The starting design was an 85-residue helical minibinder, modelled with three helices against a peptidase C39-like domain-containing protein from Pseudomonadota.

Target: MPAVHIDHHVTHITQQDMHYCWACAFAMMKGKRSWSEALDLARRVPTASRNAENGSLLRPELAARSLYLHARGASLVSPTGIAASLERGPVSIFGSYRLADRMFKHVMVLSLMQGETDSPSTLQIGVDDPWATGARWIGTWTDFCGPGKTLLRPAWVVSR

Starting binder: FSAWFEDDELNRRNSDPRFWVEFFEEHPGLDDDITRQILRFLGRVLRKKPDPRLLRRIEAAAKRRKNPDLVAMARRVVREGRAAL

Computed backbone of the complex, before any changes:
Amino acid sequence: MPAVHIDHHVTHITQQDMHYCWACAFAMMKGKRSWSEALDLARRVPTASRNAENGSLLRPELAARSLYLHARGASLVSPTGIAASLERGPVSIFGSYRLADRMFKHVMVLSLMQGETDSPSTLQIGVDDPWATGARWIGTWTDFCGPGKTLLRPAWVVSR
Amino acid sequence: FSAWFEDDELNRRNSDPRFWVEFFEEHPGLDDDITRQILRFLGRVLRKKPDPRLLRRIEAAAKRRKNPDLVAMARRVVREGRAAL
Repeated sequence: MPAVHIDHHVTHITQQDMHYCWACAFAMMKGKRSWSEALDLARRVPTASRNAENGSLLRPELAARSLYLHARGASLVSPTGIAASLERGPVSIFGSYRLADRMFKHVMVLSLMQGETDSPSTLQIGVDDPWATGARWIGTWTDFCGPGKTLLRPAWVVSR
Repeated sequence: FSAWFEDDELNRRNSDPRFWVEFFEEHPGLDDDITRQILRFLGRVLRKKPDPRLLRRIEAAAKRRKNPDLVAMARRVVREGRAAL
């Protein structure tokens, strides 16, 4: 019953400015292929949703709406809930993420989910991180979410 | 990195060049692409508001990097920041 097999093609876009993870994530969701295209997309987002000095995103919901994406607030994510969002295309998860010994507000794009949603330790996912060098990370849900993992706390889920 | 939510402390930290110099110093093994992003940010901020103490710290920390491209990039940040003093 909870079996899923979802694999959306996403071209990885590595950010060239630390404040523009959101632009890369949205660009990947919209089928863009380059940092230059992510910047072009960012210029179309309302300035009220962005920090005027560094370009970071202040209002994920406003920016997503302007790009015809759907944003929902989320204090938790589940395999089942994310699988439902993945039916329409790649999904961006905004939240608190771990890098080394620090927490950062960041976003990654989830585009692959294969397995059974009630078995998160074996549920395969594919994730593109705008920070990282250019390959989709493949792992399990439990490798990705939780204390001491990569995604520490979600805040927004953005879908097509 | 983003400033969304009511987390003014994190937003302030992430905009502060002192935090990023410390992070650069503490993590010489950090992914090269992430390190380049940190150095680009530091370059932009320190050209506008140069700080000789931070520039000395960047210079010292750069010597511990293995990747000569990152060393060169850090030295460029320092050189351009000093020119702006």

The binder's first helix lay against the target's strand residues around Lys105, and its second covered Leu99, Arg102 and Phe104. Its third reached the target loops bearing Gln15 to His19 and Trp131. All structures and binding outcomes described here were computed, and none was measured.

As a variant of the starting design, D31E with I34K was a stronger predicted binder. Loop position 31 lost its marginal touch on the target's Thr133. In the third helix, Ile34 had rested on the target's Leu99 and Trp131, whereas Lys34 kept only Trp131, perhaps laying its long chain along the ring. The binder's Gln37 also gained a hydrogen bond to that tryptophan. This design could not separate the swaps, and both entered the incumbent, the best design so far.

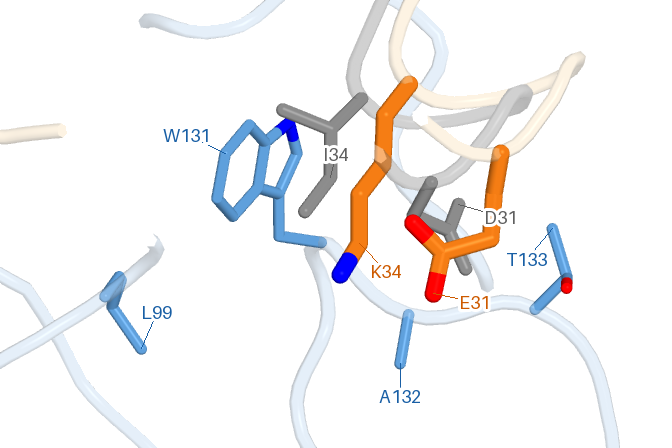
I34K and D31E near the target's Leu99, Trp131 and Thr133, with old side chains gray, new ones orange and target residues blue. These views use one predicted model apiece and draw its polar contacts as dashes; some don't hold up in repeat predictions, and the text doesn't count them.

For D33H, in the third helix, the computed call was better. Aspartate had leaned on the target's Thr133. Histidine kept that contact, added Ala132 and hydrogen-bonded to the backbone of Trp131. A ring able both to pack and to donate a hydrogen bond seemed to suit this loop, and His33 joined the incumbent.

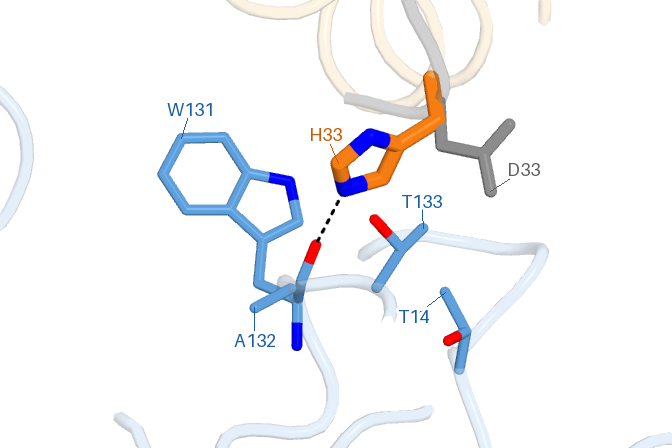
D33H beside the target's Trp131, Ala132 and Thr133.

The H27Y variant was predicted to bind the target worse. Histidine, in the loop after the second helix, had only grazed the target's Ala100. Tyrosine packed there and hydrogen-bonded to both the Ala100 backbone and Arg102. These added contacts did not explain the decline, and His27 stayed.

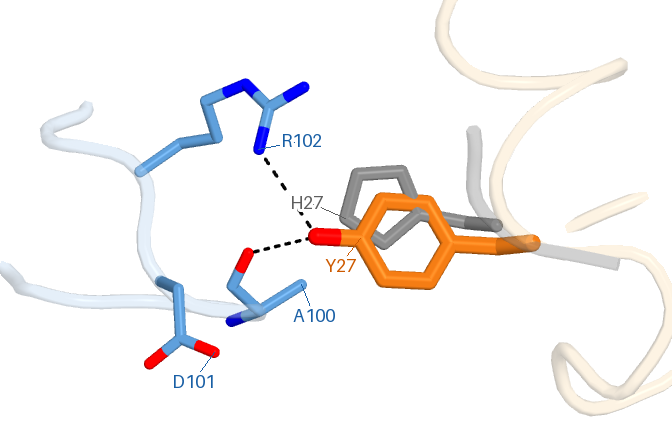
H27Y with the target's Ala100, Asp101 and Arg102.

Relative to the incumbent, D7E with R40K was a weaker binder in the model. In the first helix, Glu7 brushed the target's Gly95 and Lys105, where aspartate had made no lasting contact. In the third, Lys40 lost arginine's hydrogen bond to the target's Gln16 backbone, possibly through shorter reach. The binder's Phe1, which in the incumbent lay against the target's Met18 and Leu99, also lost those contacts.

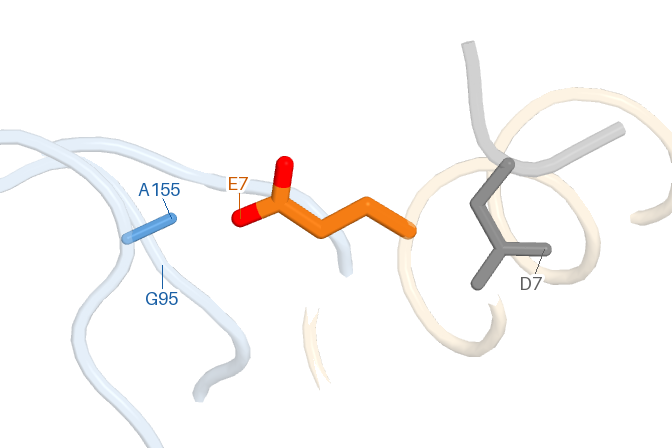
D7E near the target's Gly95 and Ala155, with the old binder laid onto the new pose.

The predicted verdict on K34L was worse. Leucine kept the third helix's contact with the target's Trp131 and added Leu99, while the binder's Phe1 left Leu99 and Met18. A branched hydrophobic side chain here may have competed with Phe1 for the same surface.

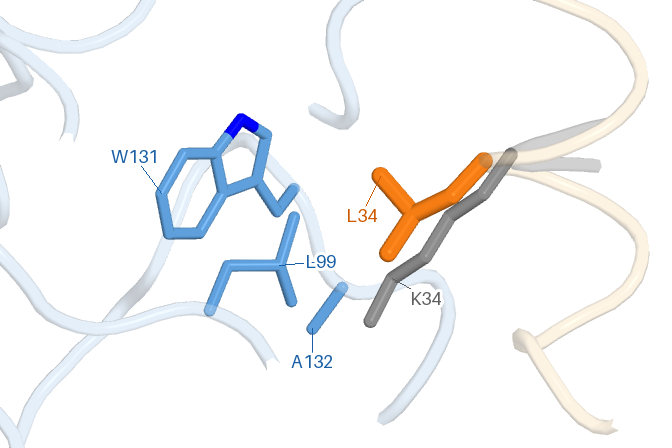
K34L among the target's Leu99, Trp131 and Ala132.

The design carrying S2T and E22W was expected to bind about as well as the incumbent. Ser2, opening the first helix, had hydrogen-bonded to the target's backbone at Leu57 and Lys105, but threonine held no steady contact. In the second helix, Trp22 packed on the target's Arg102, which glutamate had scarcely reached, while the binder's Glu26 lost its salt bridge there. Gains and losses may have cancelled, and neither swap was kept.

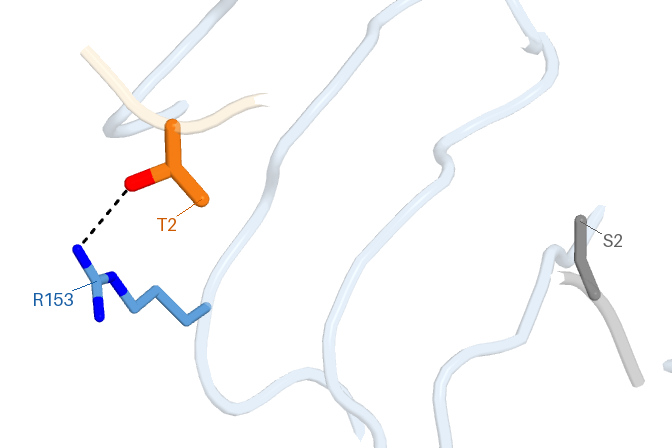
S2T and the target's Arg153, with the old binder laid onto the new pose.

The reversion K34I made a weaker predicted binder. Like leucine, isoleucine touched the target's Leu99 as well as Trp131, and the binder's Phe1 again lost Met18 and Leu99, this time in a shifted pose. Lysine had thus outperformed both branched residues, which suggested that a slender, flexible chain with a charged tip fitted this site better.

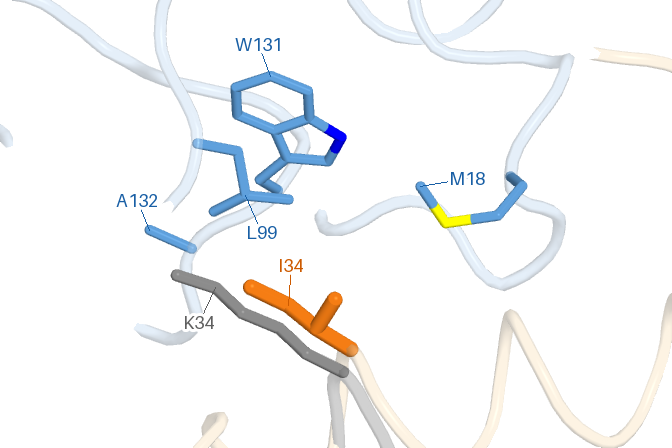
K34I with the target's Met18, Leu99 and Trp131.

For F5H, in the first helix, the computed call was no difference. Phenylalanine had packed on the target's Ala155 and Trp156, and the more polar histidine lay against Arg59 instead. That hydrophobic contact appeared dispensable, though the incumbent retained Phe5.

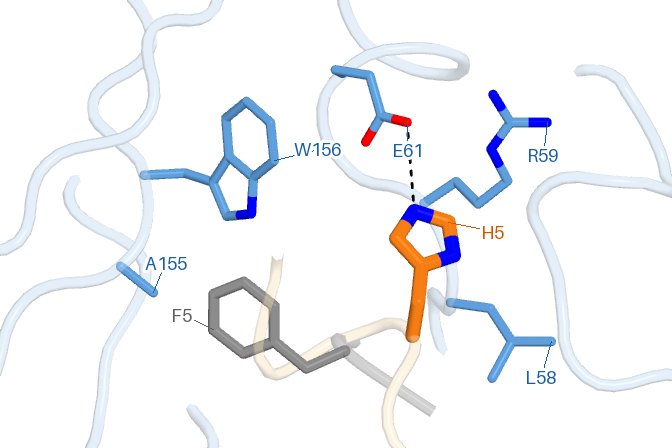
F5H near the target's Arg59, Ala155 and Trp156.

The variant with F19Y and F23Y bound worse in the prediction. Each swap added a hydroxyl to a ring in the second helix. Position 19 traded packing on the target's Phe104 for a hydrogen bond to Arg102. Position 23 kept Arg102 but lost Ala100, Phe104 and Trp131. The polar tips probably suited this largely nonpolar patch poorly, although the swaps were not tested separately.

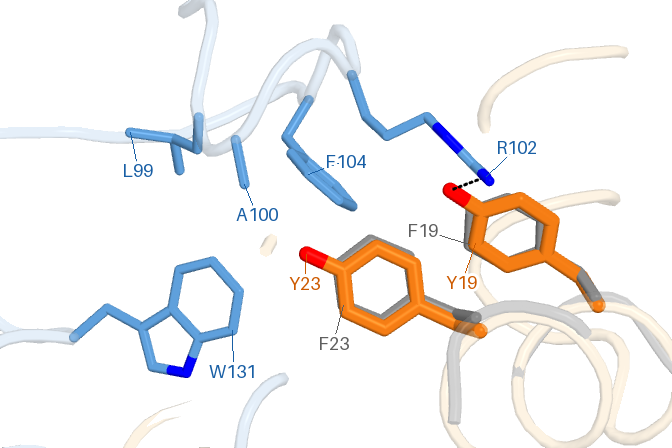
F23Y and F19Y around the target's Arg102, Phe104 and Trp131.

Together, N11M and F41I gave a far weaker predicted binder. Asn11, in the first helix, had hydrogen-bonded to the target's Lys105, and Phe41, in the third, had covered Met18 and His19. Methionine lacks the amide and isoleucine the broad ring, so either change could have mattered. The variant could not be placed reliably, leaving its contacts unknown.

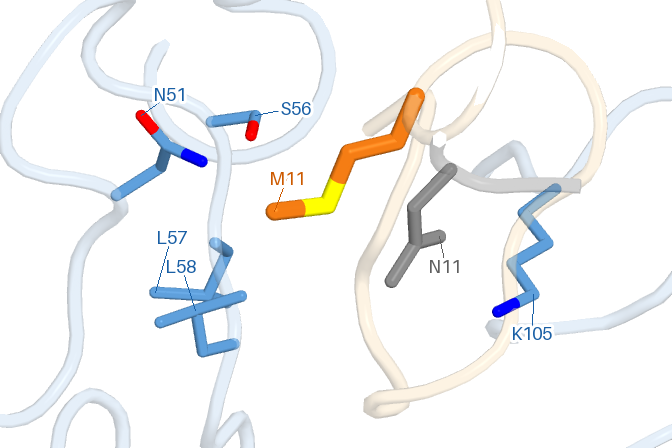
N11M near the target's Leu58 and Lys105, with the variant laid onto the earlier design's pose.

The model's verdict on F1H with R13V was worse. At the binder's N-terminus, Phe1 had bonded backbone to backbone with the target's Met18 and nestled among Met18, Leu99, Phe104, His106 and Trp131. Histidine, perhaps too polar for that setting, made no stable contact. In the first helix, Val13 packed on the target's Phe104 but gave up arginine's hydrogen bond to the Met103 backbone. The pose also moved, further obscuring each swap's share.

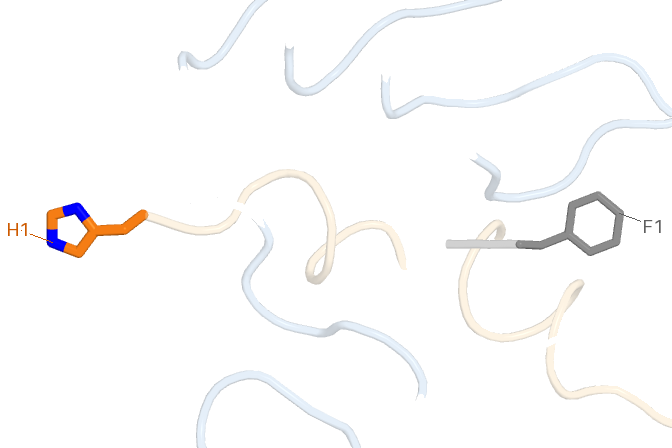
F1H, with the old binder laid onto the new pose and no target residue close enough to draw.

The N14W variant was predicted to bind far worse. The small first-helix asparagine had sat lightly against the target's His19, Phe104 and Lys105. Tryptophan packed on Met18, His19 and Phe104, while the binder's Phe1 lost Met18 and Leu99. The bulky ring seemed to disrupt the existing fit more than it improved the packing.

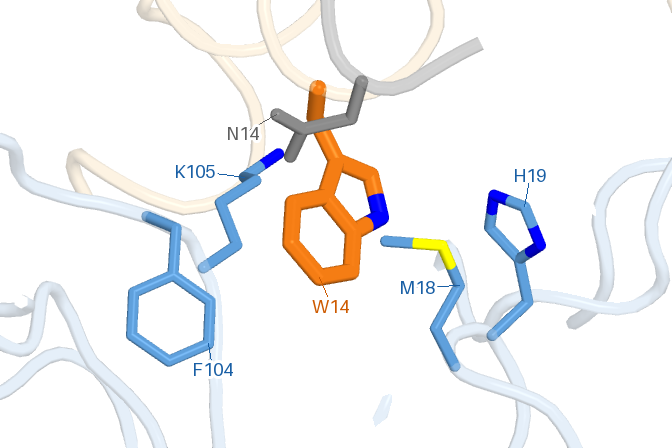
N14W among the target's Met18, His19, Phe104 and Lys105.

Against the incumbent, N11S with Q37W was a far weaker binder by computation. Serine preserved the first helix's hydrogen bond to the target's Lys105. In the third helix, Trp37 kept glutamine's bond to the target's Gln15 backbone and added packing on Met18 and Trp131, but lost the bond to the Gln15 side chain. Contacts at the binder's N-terminus also rearranged. Replacing the amide with a large ring was a plausible cause, though not an isolated one.

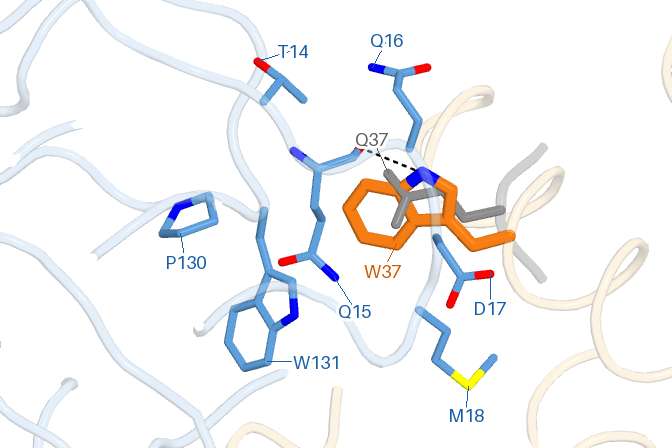
Q37W beside the target's Gln15, Gln16, Met18 and Trp131.

For L10M with F19E, the predicted call was far worse. In the first helix, Met10 kept leucine's contacts with the target's Met103 and Lys105 and added Phe104. In the second, Glu19 exchanged packing on Phe104 for a salt bridge to Arg102, and the binder's Phe1 again left Met18 and Leu99. As with tyrosine, a polar residue at position 19 had abandoned Phe104, hinting that this packing mattered, although each came with another swap.

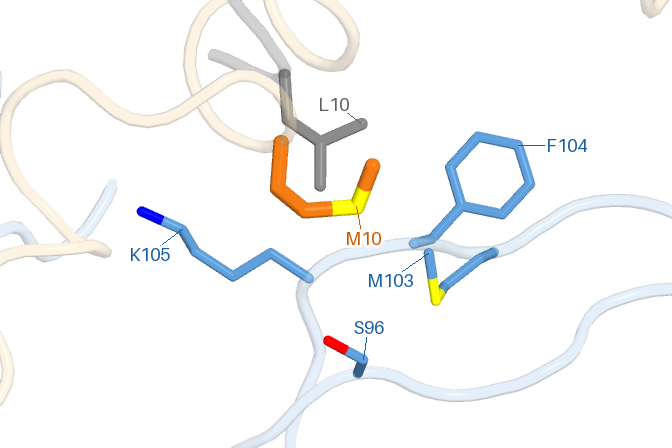
L10M with the target's Ser96, Met103, Phe104 and Lys105.

The design with D7Q and F23V was expected to bind the target better. In the first helix, neutral Gln7 packed on the target's Ala155, where aspartate had found no steady partner. In the second, Val23 settled on Leu99, giving up phenylalanine's contacts with Ala100, Arg102, Phe104 and Trp131. The pose shifted, with the binder's Glu6 gaining a salt bridge to the target's Arg153, Leu10 reaching Ser96 and Asn11 reaching Leu58. Phe1 lost Met18 and Leu99 here too, so those contacts were not essential. The smaller valine may have allowed a closer fit, but neither swap could be credited alone. Both were kept.

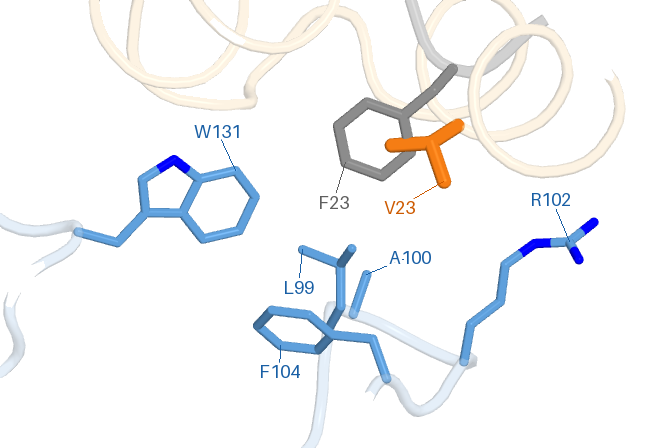
F23V near the target's Leu99, Arg102, Phe104 and Trp131.

This was the best design overall. It carried D7Q, F23V, D31E, D33H and I34K, had a confidently modelled interface, and was predicted to bind far better than the start.

Final binder: FSAWFEQDELNRRNSDPRFWVEVFEEHPGLEDHKTRQILRFLGRVLRKKPDPRLLRRIEAAAKRRKNPDLVAMARRVVREGRAAL

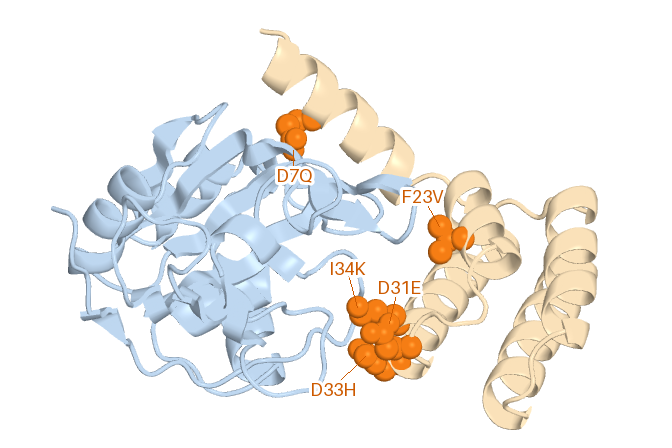
The final complex, with the target pale blue, the binder pale orange and side chains differing from the start as orange spheres.

The predictions favored nonpolar cover for the target's Met18, Leu99, Phe104 and Trp131, supplied by the binder's Leu10, Phe19, Trp20, Val23, Ile38 and Phe41. Beside the target's Trp131, the best-supported choices were histidine over aspartate at binder position 33, and lysine over leucine or isoleucine at 34.

Polar contacts completed the modelled interface. The binder's amides Asn11 and Asn14 engaged the target's Lys105, and Gln37 bonded to Gln15 and Trp131. Its Arg13 held the target's Met103 backbone, and His27 bonded to Asp101. Salt bridges joined its Glu6 to the target's Arg153, Glu22 and Glu26 to Arg102, and Arg44 to Asp17, though none was tested alone.

The predictions argued against tryptophan at binder position 14 and tyrosine at 27. On the weaker evidence of paired swaps, they also disfavored polar residues at 19, tyrosine at 23, a bulky ring at 37, and losing Asn11 and Phe41 together. Added bulk or an extra hydrogen bond was no guarantee of better predicted binding, whereas the favored design combined compact nonpolar packing with well-placed polar groups.